# Side-chain swaps in a nanobody designed against RimM

The target was the PRC barrel domain of ribosome maturation factor RimM from Leptospira interrogans serogroup Icterohaemorrhagiae serovar copenhageni.

Target sequence: KNEFYITDLIGLQAIDESGKKLDWKLKDVQDNPAHPILVFVKENGEEILIPFLQVFVGDLDLEKNTIVLIQPEIWN

Starting nanobody, numbered sequentially along the chain: QVQLVESGGGLVQPGGSLRLSCAASGFGSRRASLKVIGWFRQAPGQGLEAVAAINGKNGRIYYADSVKGRFTISRDNSKNTLYLQMNSLRAEDTAVYYCAAFFNIRGPGRRLDIYWGQGTLVTVSS

Co-folded model of the target and the binder:
Amino acid sequence: KNEFYITDLIGLQAIDESGKKLDWKLKDVQDNPAHPILVFVKENGEEILIPFLQVFVGDLDLEKNTIVLIQPEIWN
Amino acid sequence: QVQLVESGGGLVQPGGSLRLSCAASGFGSRRASLKVIGWFRQAPGQGLEAVAAINGKNGRIYYADSVKGRFTISRDNSKNTLYLQMNSLRAEDTAVYYCAAFFNIRGPGRRLDIYWGQGTLVTVSS
């Protein structure tokens, strides 16, 4: 179980597995019984919903303000 | 209720081919739109890996690097069936393969529902 304060996650910069920045920032995290949903916003205002599951989401780094996404192009 | 049923797994020699099918039923909710449909696999002792997927909004197709050029995902909307053609199979392709569909649910709040099939075993061995 990962323990995070939701307010600490808002604004995380999405990066891919190589560390390359995506133009997506974490706007919101929606809780639900099966899994949380990460709500990213693109620079154009479009939202991308990604399930918070290990197959899609790697490490979070609160010091660097980043969140790793795995194969994020699936959702775009 | 959405249901996904995989078929086509089995035992095959290295270099061989298999075609997986995923029969989908129960699509029809007025509030649900398909965001992603694809194939995922889990090898013994490994985590789940996305193999190939189709973005439901724009039709773009994505492959894991390990399968590019060997696997082909396709979809027949008239039959509500997703396929994975697997060629040039290798021992490392041995896994349980799952079909999964991800739906955006319109309404108050944001909701993404995930439906998984039961899985079909693919074993690549001499």
């Amino acid at each position: 179980k990962n323990e995070f304060y939701i307010t600490d996650l808002i604004g995380l910069q999405a990066i891919d597995e190589s560390g390359k920045k995506l133009d997506w920032k974490l706007k919101d995290v929606q809780d639900n019984p099966a899994h949380p949903i990460l709500v990213f916003v693109k620079e154009n205002g479009e939202e991308i919903l990604i399930p918070f599951l290990q197959v899609f989401v790697g490490d979070l780094d609160l010091e660097k303000n980043t969140i790793v996404l795995i194969q994020p192009e699936i959702w775009n | 209720q959405v249901q996904l049923v995989e078929s086509g797994g089995g035992l095959v020699q290295p270099g061989g081919s298999l075609r997986l099918s995923c029969a989908a039923s129960g699509f029809g909710s007025r509030r649900a739109s398909l965001k992603v449909i694809g194939w995922f696999r889990q090898a013994p002792g490994q985590g789940l890996e996305a193999v190939a997927a189709i973005n439901g909004k724009n039709g773009r197709i994505y492959y894991a690097d390990s399968v590019k050029g060997r696997f082909t995902i396709s979809r027949d909307n008239s039959k509500n069936t997703l396929y994975l053609q697997m060629n040039s199979l290798r021992a490392e392709d041995t896994a349980v393969y799952y079909c999964a569909a991800f739906f955006n649910i319109r309404g108050p709040g944001r909701r993404l529902d995930i439906y998984w099939g039961q899985g079909t075993l693919v074993t690549v061995s001499s």

All structures and binding outcomes described here were predicted by computation, and none was measured.

## Asn55Tyr + Arg110Asp

Taken as a whole, the Asn55Tyr + Arg110Asp variant was predicted to bind less tightly than the template (the best design so far, here the starting nanobody). In CDR2, Asn55 had hydrogen-bonded to the target backbone at Ile74 and Asn76. In CDR3, Arg110 had formed salt bridges with target Asp28 and Glu47, which might repel an aspartate. The variant could not be placed reliably on the target, so its contacts were unknown.

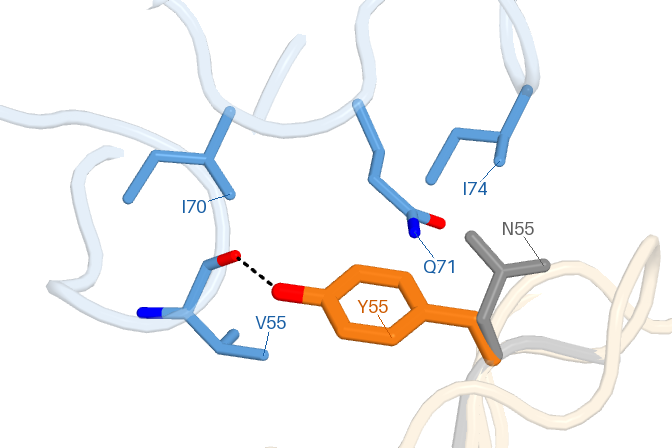
Asn55Tyr near target Val55, Ile70, Gln71 and Ile74, with the old binder laid onto the new pose (old side chain gray, new orange, target blue). Only one of the repeated predictions is pictured each time, with dashes for its possible hydrogen bonds; the text counts only contacts that most of the models share.

## Arg110Pro + Arg111Tyr

The main prediction for Arg110Pro + Arg111Tyr was a weaker interaction with the target. Pro110 still rested against target Gln30, Val39 and Leu49 but could not form the arginine's salt bridges, a plausible cost. Its CDR3 neighbour at position 111 only grazed the target as either residue.

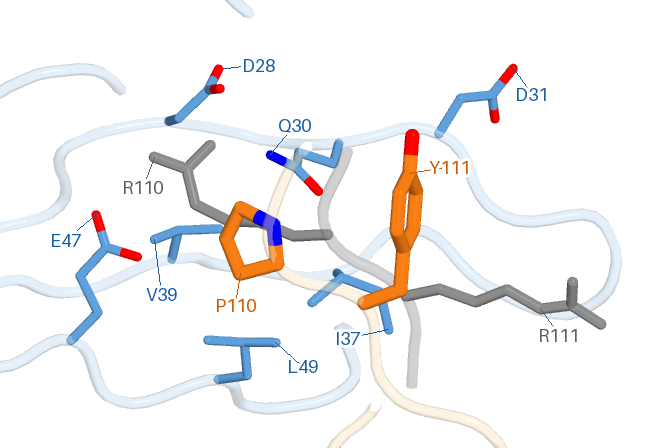
Arg110Pro + Arg111Tyr near target Asp28, Gln30, Asp31, Val39, Glu47 and Leu49.

## Gly56Val + Gly109Pro

Adding Gly56Val + Gly109Pro left predicted binding about the same, and the template was retained. CDR2 position 56 had no stable contact before or after, while Pro109 in CDR3 merely brushed target Gln30. Elsewhere, binder Leu112 gained packing against target Trp75, and some contacts with target Ile74 lapsed.

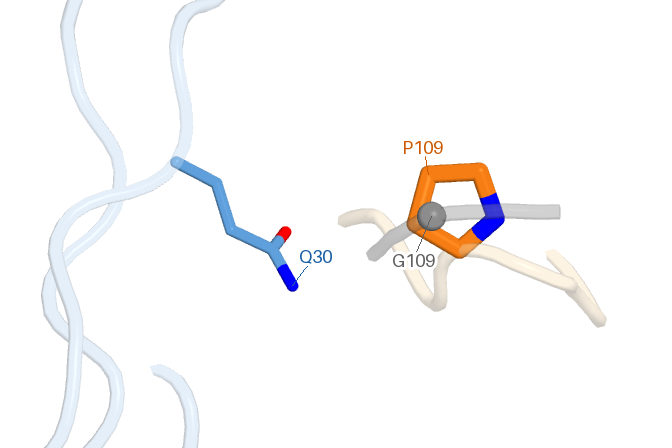
Gly109Pro beside target Gln30.

## Gly56Val + Ile114Asp

In the Gly56Val + Ile114Asp variant, the modelled association was stronger than in the template. In CDR3, Ile114 had lain against target His35 and Pro51. Asp114 gave up the proline contact but stayed against the histidine and hydrogen-bonded to it. A carboxylate suits an imidazole partner and Val56 still made no lasting contact, so the new bond was a plausible explanation, although the aspartate was not tested alone. Both swaps were carried forward.

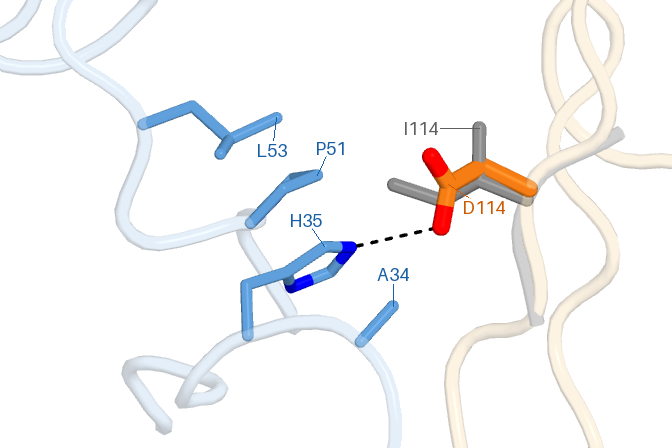
Ile114Asp near target Ala34, His35, Pro51 and Leu53.

## Val36Trp + Arg110Tyr

Val36Trp + Arg110Tyr was expected to weaken the complex greatly. Val36 in CDR1 had fitted against target Ile74 and Trp75, where tryptophan may have been too bulky. Tyr110 lacked the charge that had paired with target Asp28 and Glu47. No dependable model of the complex emerged to check either idea.

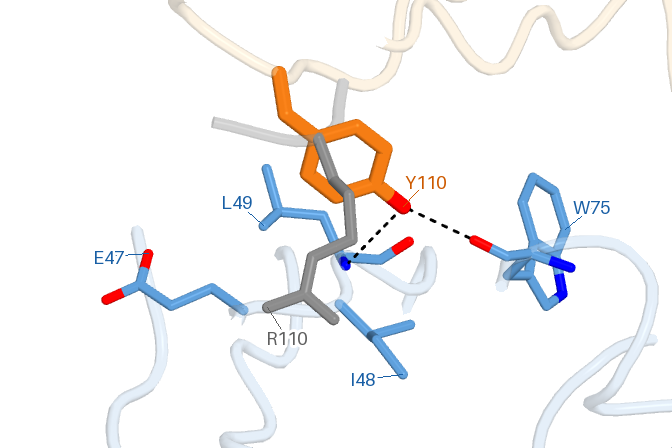
Arg110Tyr near target Glu47, Ile48, Leu49 and Trp75, with the old binder superposed on the new pose.

## Lys35Tyr + Gly109Pro

Taken together, Lys35Tyr + Gly109Pro gave tighter predicted binding than the template. Like the lysine, Tyr35 in CDR1 lay against target Trp75 and hydrogen-bonded to its backbone, but an aromatic ring may have suited that surface better. Pro109 only skimmed target Gln30, though it may have stiffened CDR3, where Arg110 gained hydrogen bonds with target Gln30 and the Glu47 backbone. Both swaps entered the template, their separate contributions unresolved.

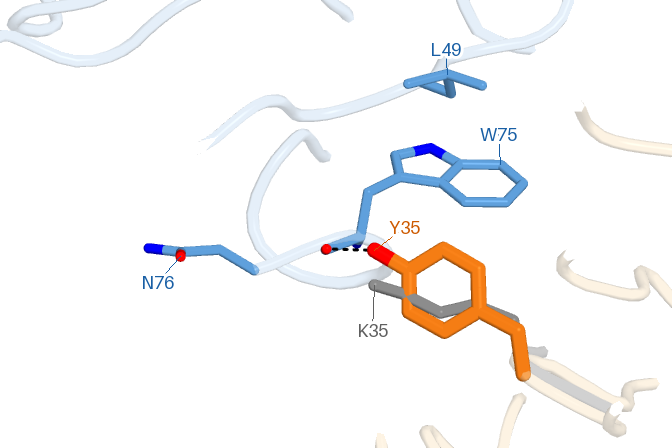
Lys35Tyr near target Leu49, Trp75 and Asn76.

## Tyr35Phe + Phe102Trp

The computed result for Tyr35Phe + Phe102Trp was that it probably weakened the interaction. Phe35, lacking the hydroxyl, stayed against target Trp75 but lost the hydrogen bond to its backbone. Trp102 in CDR3 met target Pro51, Phe56 and Trp75 just as phenylalanine had, so the larger ring brought no new partner.

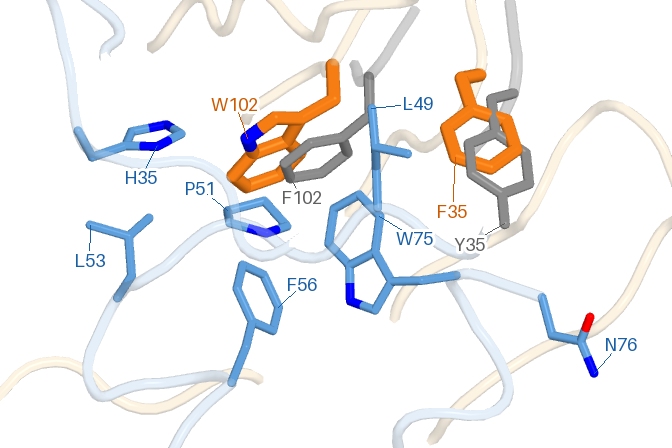
Tyr35Phe + Phe102Trp near target Leu49, Pro51, Phe56 and Trp75.

## Arg60Leu + Leu112Val

Introducing Arg60Leu + Leu112Val made predicted binding weaker. Leu60 in CDR2 could not replace the arginine's hydrogen bond to the backbone of target Asn76. In CDR3, Leu112 had spanned target Ile37, Leu49 and Pro51, whereas the shorter valine reached only Leu49. Either loss could have contributed.

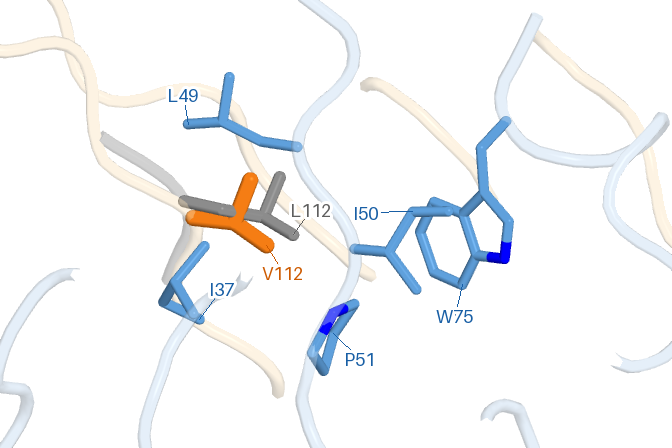
Leu112Val near target Ile37, Leu49, Ile50, Pro51 and Trp75.

## Tyr62Trp + Leu112Tyr

In the Tyr62Trp + Leu112Tyr variant, the computed association was weaker than in the template. Trp62 in CDR2 preserved packing against target Gln71 and Ile74. Tyr112 exchanged target Leu49 for His35 and bonded through its own backbone to target Asn32. Framework Leu48 of the binder lost contact with target Val55, suggesting that the larger rings had disturbed the wider fit.

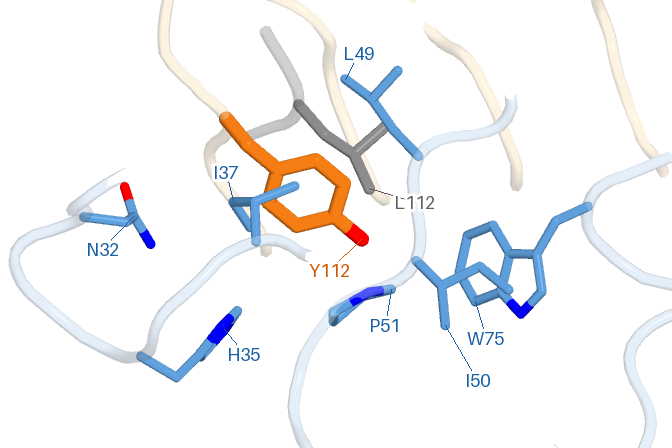
Leu112Tyr near target Asn32, His35, Ile37, Leu49 and Pro51.

## Arg30Glu + Arg110Lys

The predicted effect of Arg30Glu + Arg110Lys was to strengthen the interaction. CDR1 position 30 had no persistent contact as either residue. Lys110 did what the arginine had done in this template: it bonded through its backbone to target Gln30, hydrogen-bonded to the backbone of target Glu47 and lay along target Leu49. The contacts therefore did not explain the gain. Both swaps were carried forward.

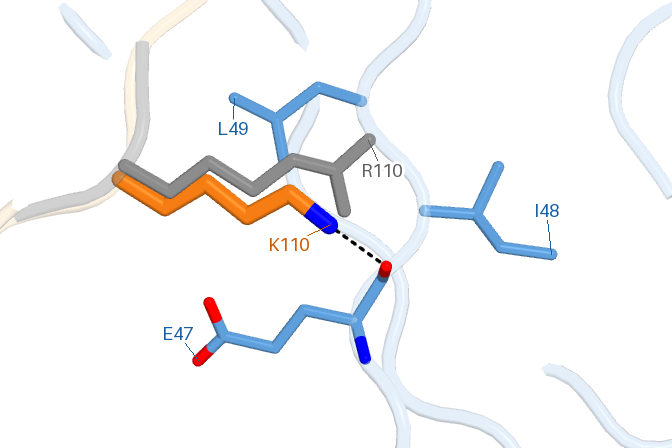
Arg110Lys near target Glu47, Ile48 and Leu49.

## Tyr35His + Ile105Val

Adding Tyr35His + Ile105Val was expected to make binding weaker. His35 kept both the packing and the backbone hydrogen bond with target Trp75, although its smaller, more polar ring may have covered that residue less well. CDR3 position 105 made no regular contact in either form. Elsewhere, binder Arg60 lost its bond to target Asn76.

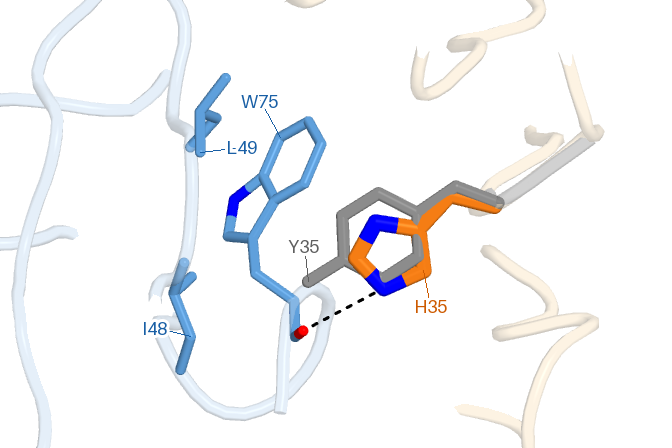
Tyr35His near target Ile48, Leu49 and Trp75.

## Tyr35His + Arg111Tyr

In the Tyr35His + Arg111Tyr variant, modelled binding was slightly weaker than in the template. His35 again preserved the contacts with target Trp75. Tyr111 traded the arginine's hydrogen bond to the backbone of target Asp31 for packing against target Gln30. The small cost could not be assigned to either swap.

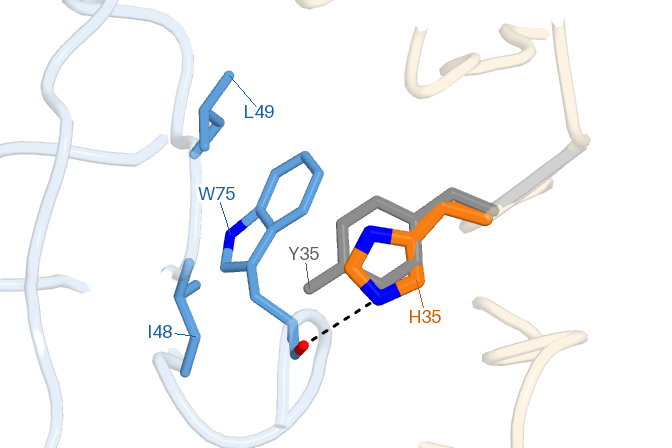
Tyr35His with target Ile48, Leu49 and Trp75.

## Arg111Val + Leu112Lys

Arg111Val + Leu112Lys was expected to weaken the complex. Val111 lost the bond to the backbone of target Asp31. Lys112 left the patch formed by target Ile37, Leu49 and Pro51 and only grazed target Asn32 and Ala34, and the binder shifted position. That nonpolar patch was probably a poor home for a charged amine.

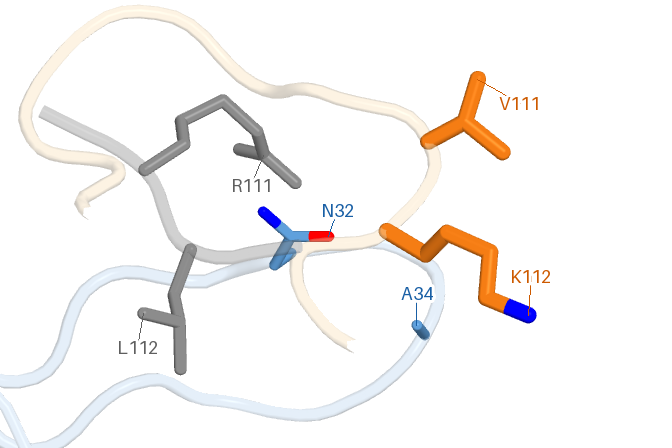
Arg111Val + Leu112Lys near target Asn32 and Ala34, with the old binder laid onto the new pose.

## Ala53Leu + Lys110His

Taken as a pair, Ala53Leu + Lys110His gave far weaker predicted binding than the template. Leu53 in CDR2 reached target Phe56 as well as Ile74, but binder Val36 lost target Ile74, and framework Phe40 and Leu48 lost target Val55. The added bulk may have wedged these hydrophobic surfaces apart. His110 meanwhile hydrogen-bonded to the side chain of target Glu47 instead of its backbone.

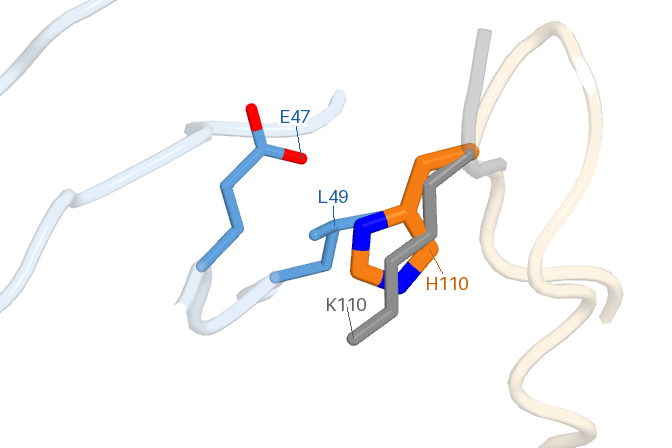
Lys110His near target Glu47 and Leu49.

## Asn55Ile + Phe102Ser

The central prediction for Asn55Ile + Phe102Ser was a much weaker interaction. An isoleucine side chain could not reproduce the hydrogen bond from binder Asn55 to the backbone of target Ile74. Serine removed the ring that had covered target Pro51, Phe56 and Trp75. Both were plausible costs, but the variant's placement was too uncertain to reveal its contacts.

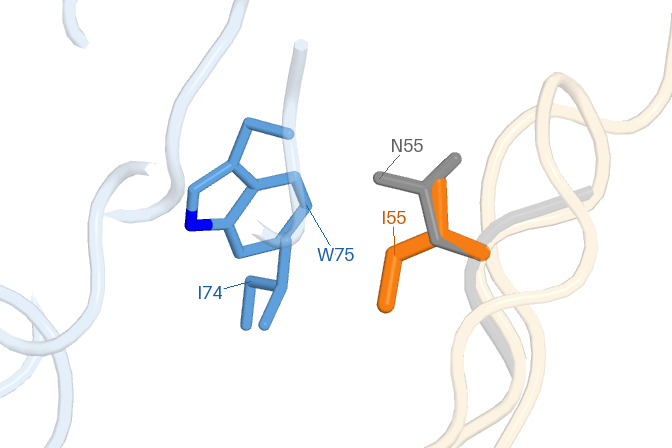
Asn55Ile near target Ile74 and Trp75, with the old binder superposed on the new pose.

## Tyr35His + Lys110Arg

Introducing Tyr35His + Lys110Arg made computed binding weaker. His35 still engaged target Trp75, and Arg110 still engaged target Gln30, Glu47 and Leu49, so the direct contacts offered no explanation. In CDR2, the bond to the backbone of target Asn76 passed from Arg60 to Asn55, and Tyr62 lost its packing against target Glu73.

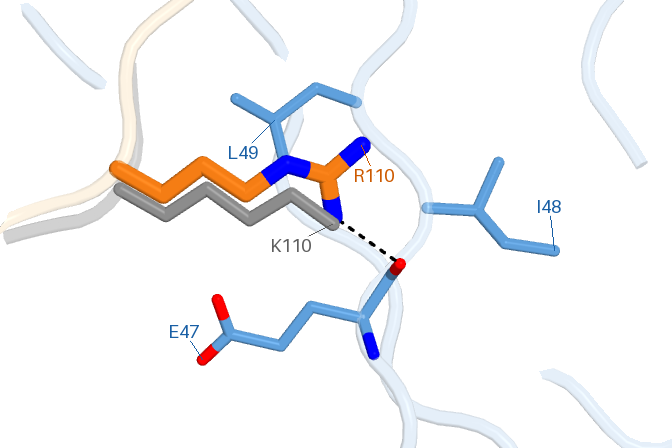
Lys110Arg near target Glu47, Ile48 and Leu49.

## Lys110Ile + Arg111His

In the Lys110Ile + Arg111His variant, the predicted association was weaker than in the template. Ile110 retained target Gln30 and Leu49 but had no amine to donate to the backbone of target Glu47. His111 bonded to target Gln30 rather than the Asp31 backbone, and binder Leu112 lost target Pro51. Long, basic side chains may have been better able to reach the backbone of these acidic residues.

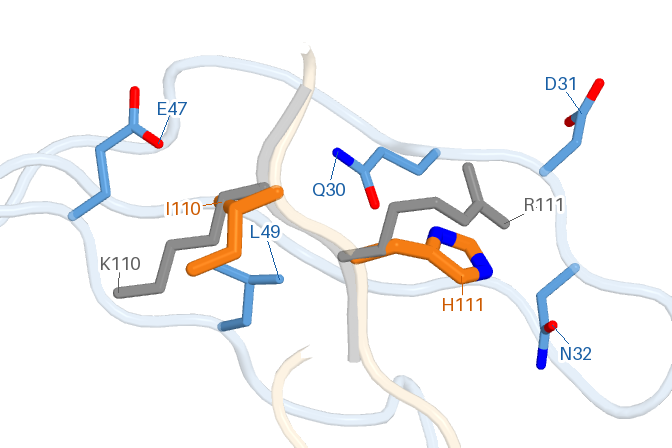
Lys110Ile + Arg111His near target Gln30, Asp31, Asn32, Glu47 and Leu49.

## Lys110Arg + Asp114Ile

Lys110Arg + Asp114Ile, which restored the starting residues at both positions, was expected to weaken the complex. Arg110 matched the lysine's contacts. Ile114 rested against target His35 and Pro51 but forfeited the hydrogen bond to the histidine, consistent with a preference for a polar partner there, although the swaps were not separated.

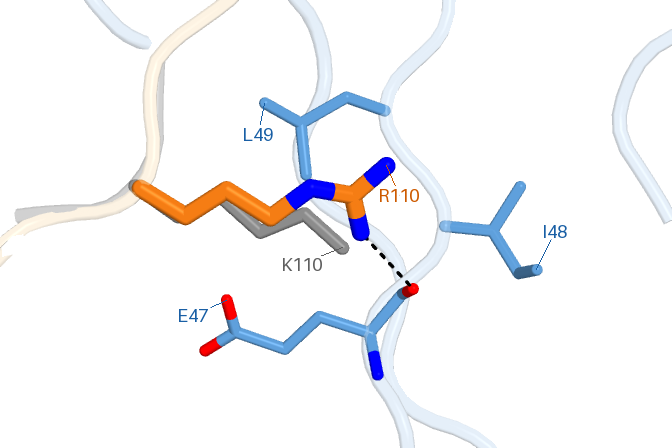
Lys110Arg with target Glu47, Ile48 and Leu49.

## Tyr35His + Asn58Arg

Taken as a whole, the Tyr35His + Asn58Arg variant was predicted to bind about as tightly as the template, which was retained. His35 kept its contacts with target Trp75. Arg58 in CDR2 preserved the bond to the backbone of target Asn76, packed against that residue and added a salt bridge to target Glu46, though it approached the like charge of target Lys42. These gains may have offset a cost from the histidine.

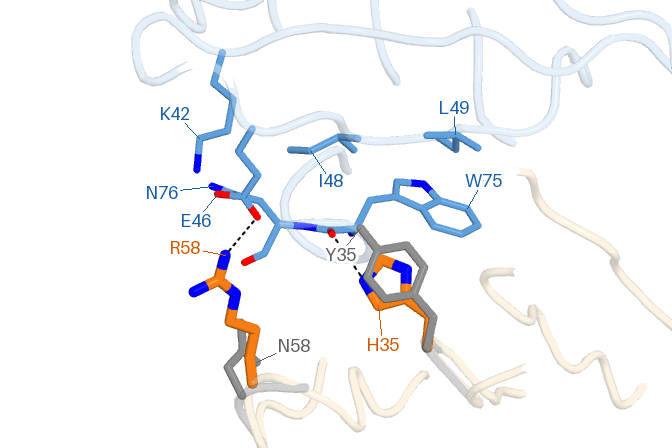
Tyr35His + Asn58Arg near target Lys42, Glu46, Trp75 and Asn76.

## Final design

The best design carried Arg30Glu + Lys35Tyr + Gly56Val + Gly109Pro + Arg110Lys + Ile114Asp. It was predicted to bind far more tightly than the starting nanobody, and its interface was modelled with confidence.

Final sequence: QVQLVESGGGLVQPGGSLRLSCAASGFGSERASLYVIGWFRQAPGQGLEAVAAINVKNGRIYYADSVKGRFTISRDNSKNTLYLQMNSLRAEDTAVYYCAAFFNIRGPPKRLDDYWGQGTLVTVSS

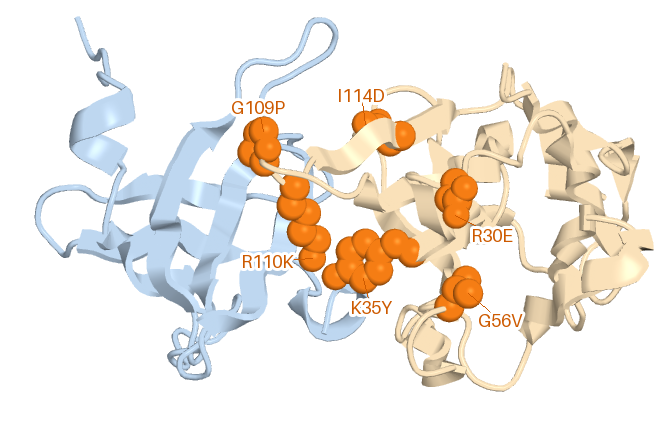
The final complex, with the target pale blue, the binder pale orange and side chains that differ from the start as orange spheres.

## What the predictions favored

The predictions favored a closely fitted hydrophobic core. Binder Phe102 covered target Pro51, Phe56 and Trp75, while binder Leu112 spanned target Ile37, Leu49 and Pro51. The binder's small Val36 and Ala53 and aromatic Tyr62 surrounded target Ile74, and framework Phe40 and Leu48 met target Val55.

Around this core, they favored hydrogen bonds to the target backbone: from binder Tyr35 to Trp75, Asn55 to Ile74, Asn58 and Arg60 to Asn76, Lys110 to Glu47, and Arg111 to Asp31. The preferred combination had a hydroxyl-bearing aromatic at binder position 35, long basic side chains at 110 and 111, and an aspartate at 114 facing target His35. Binder Glu30, Val56 and Pro109 made little or no contact, and their contributions remained uncertain.

The predictions disfavored variants that enlarged binder position 36 or 53, replaced Asn55, removed the ring at 102 or the positive charge at 110, or made Leu112 shorter, aromatic or charged. Because every variant combined two swaps, these preferences remained inferences about the individual positions.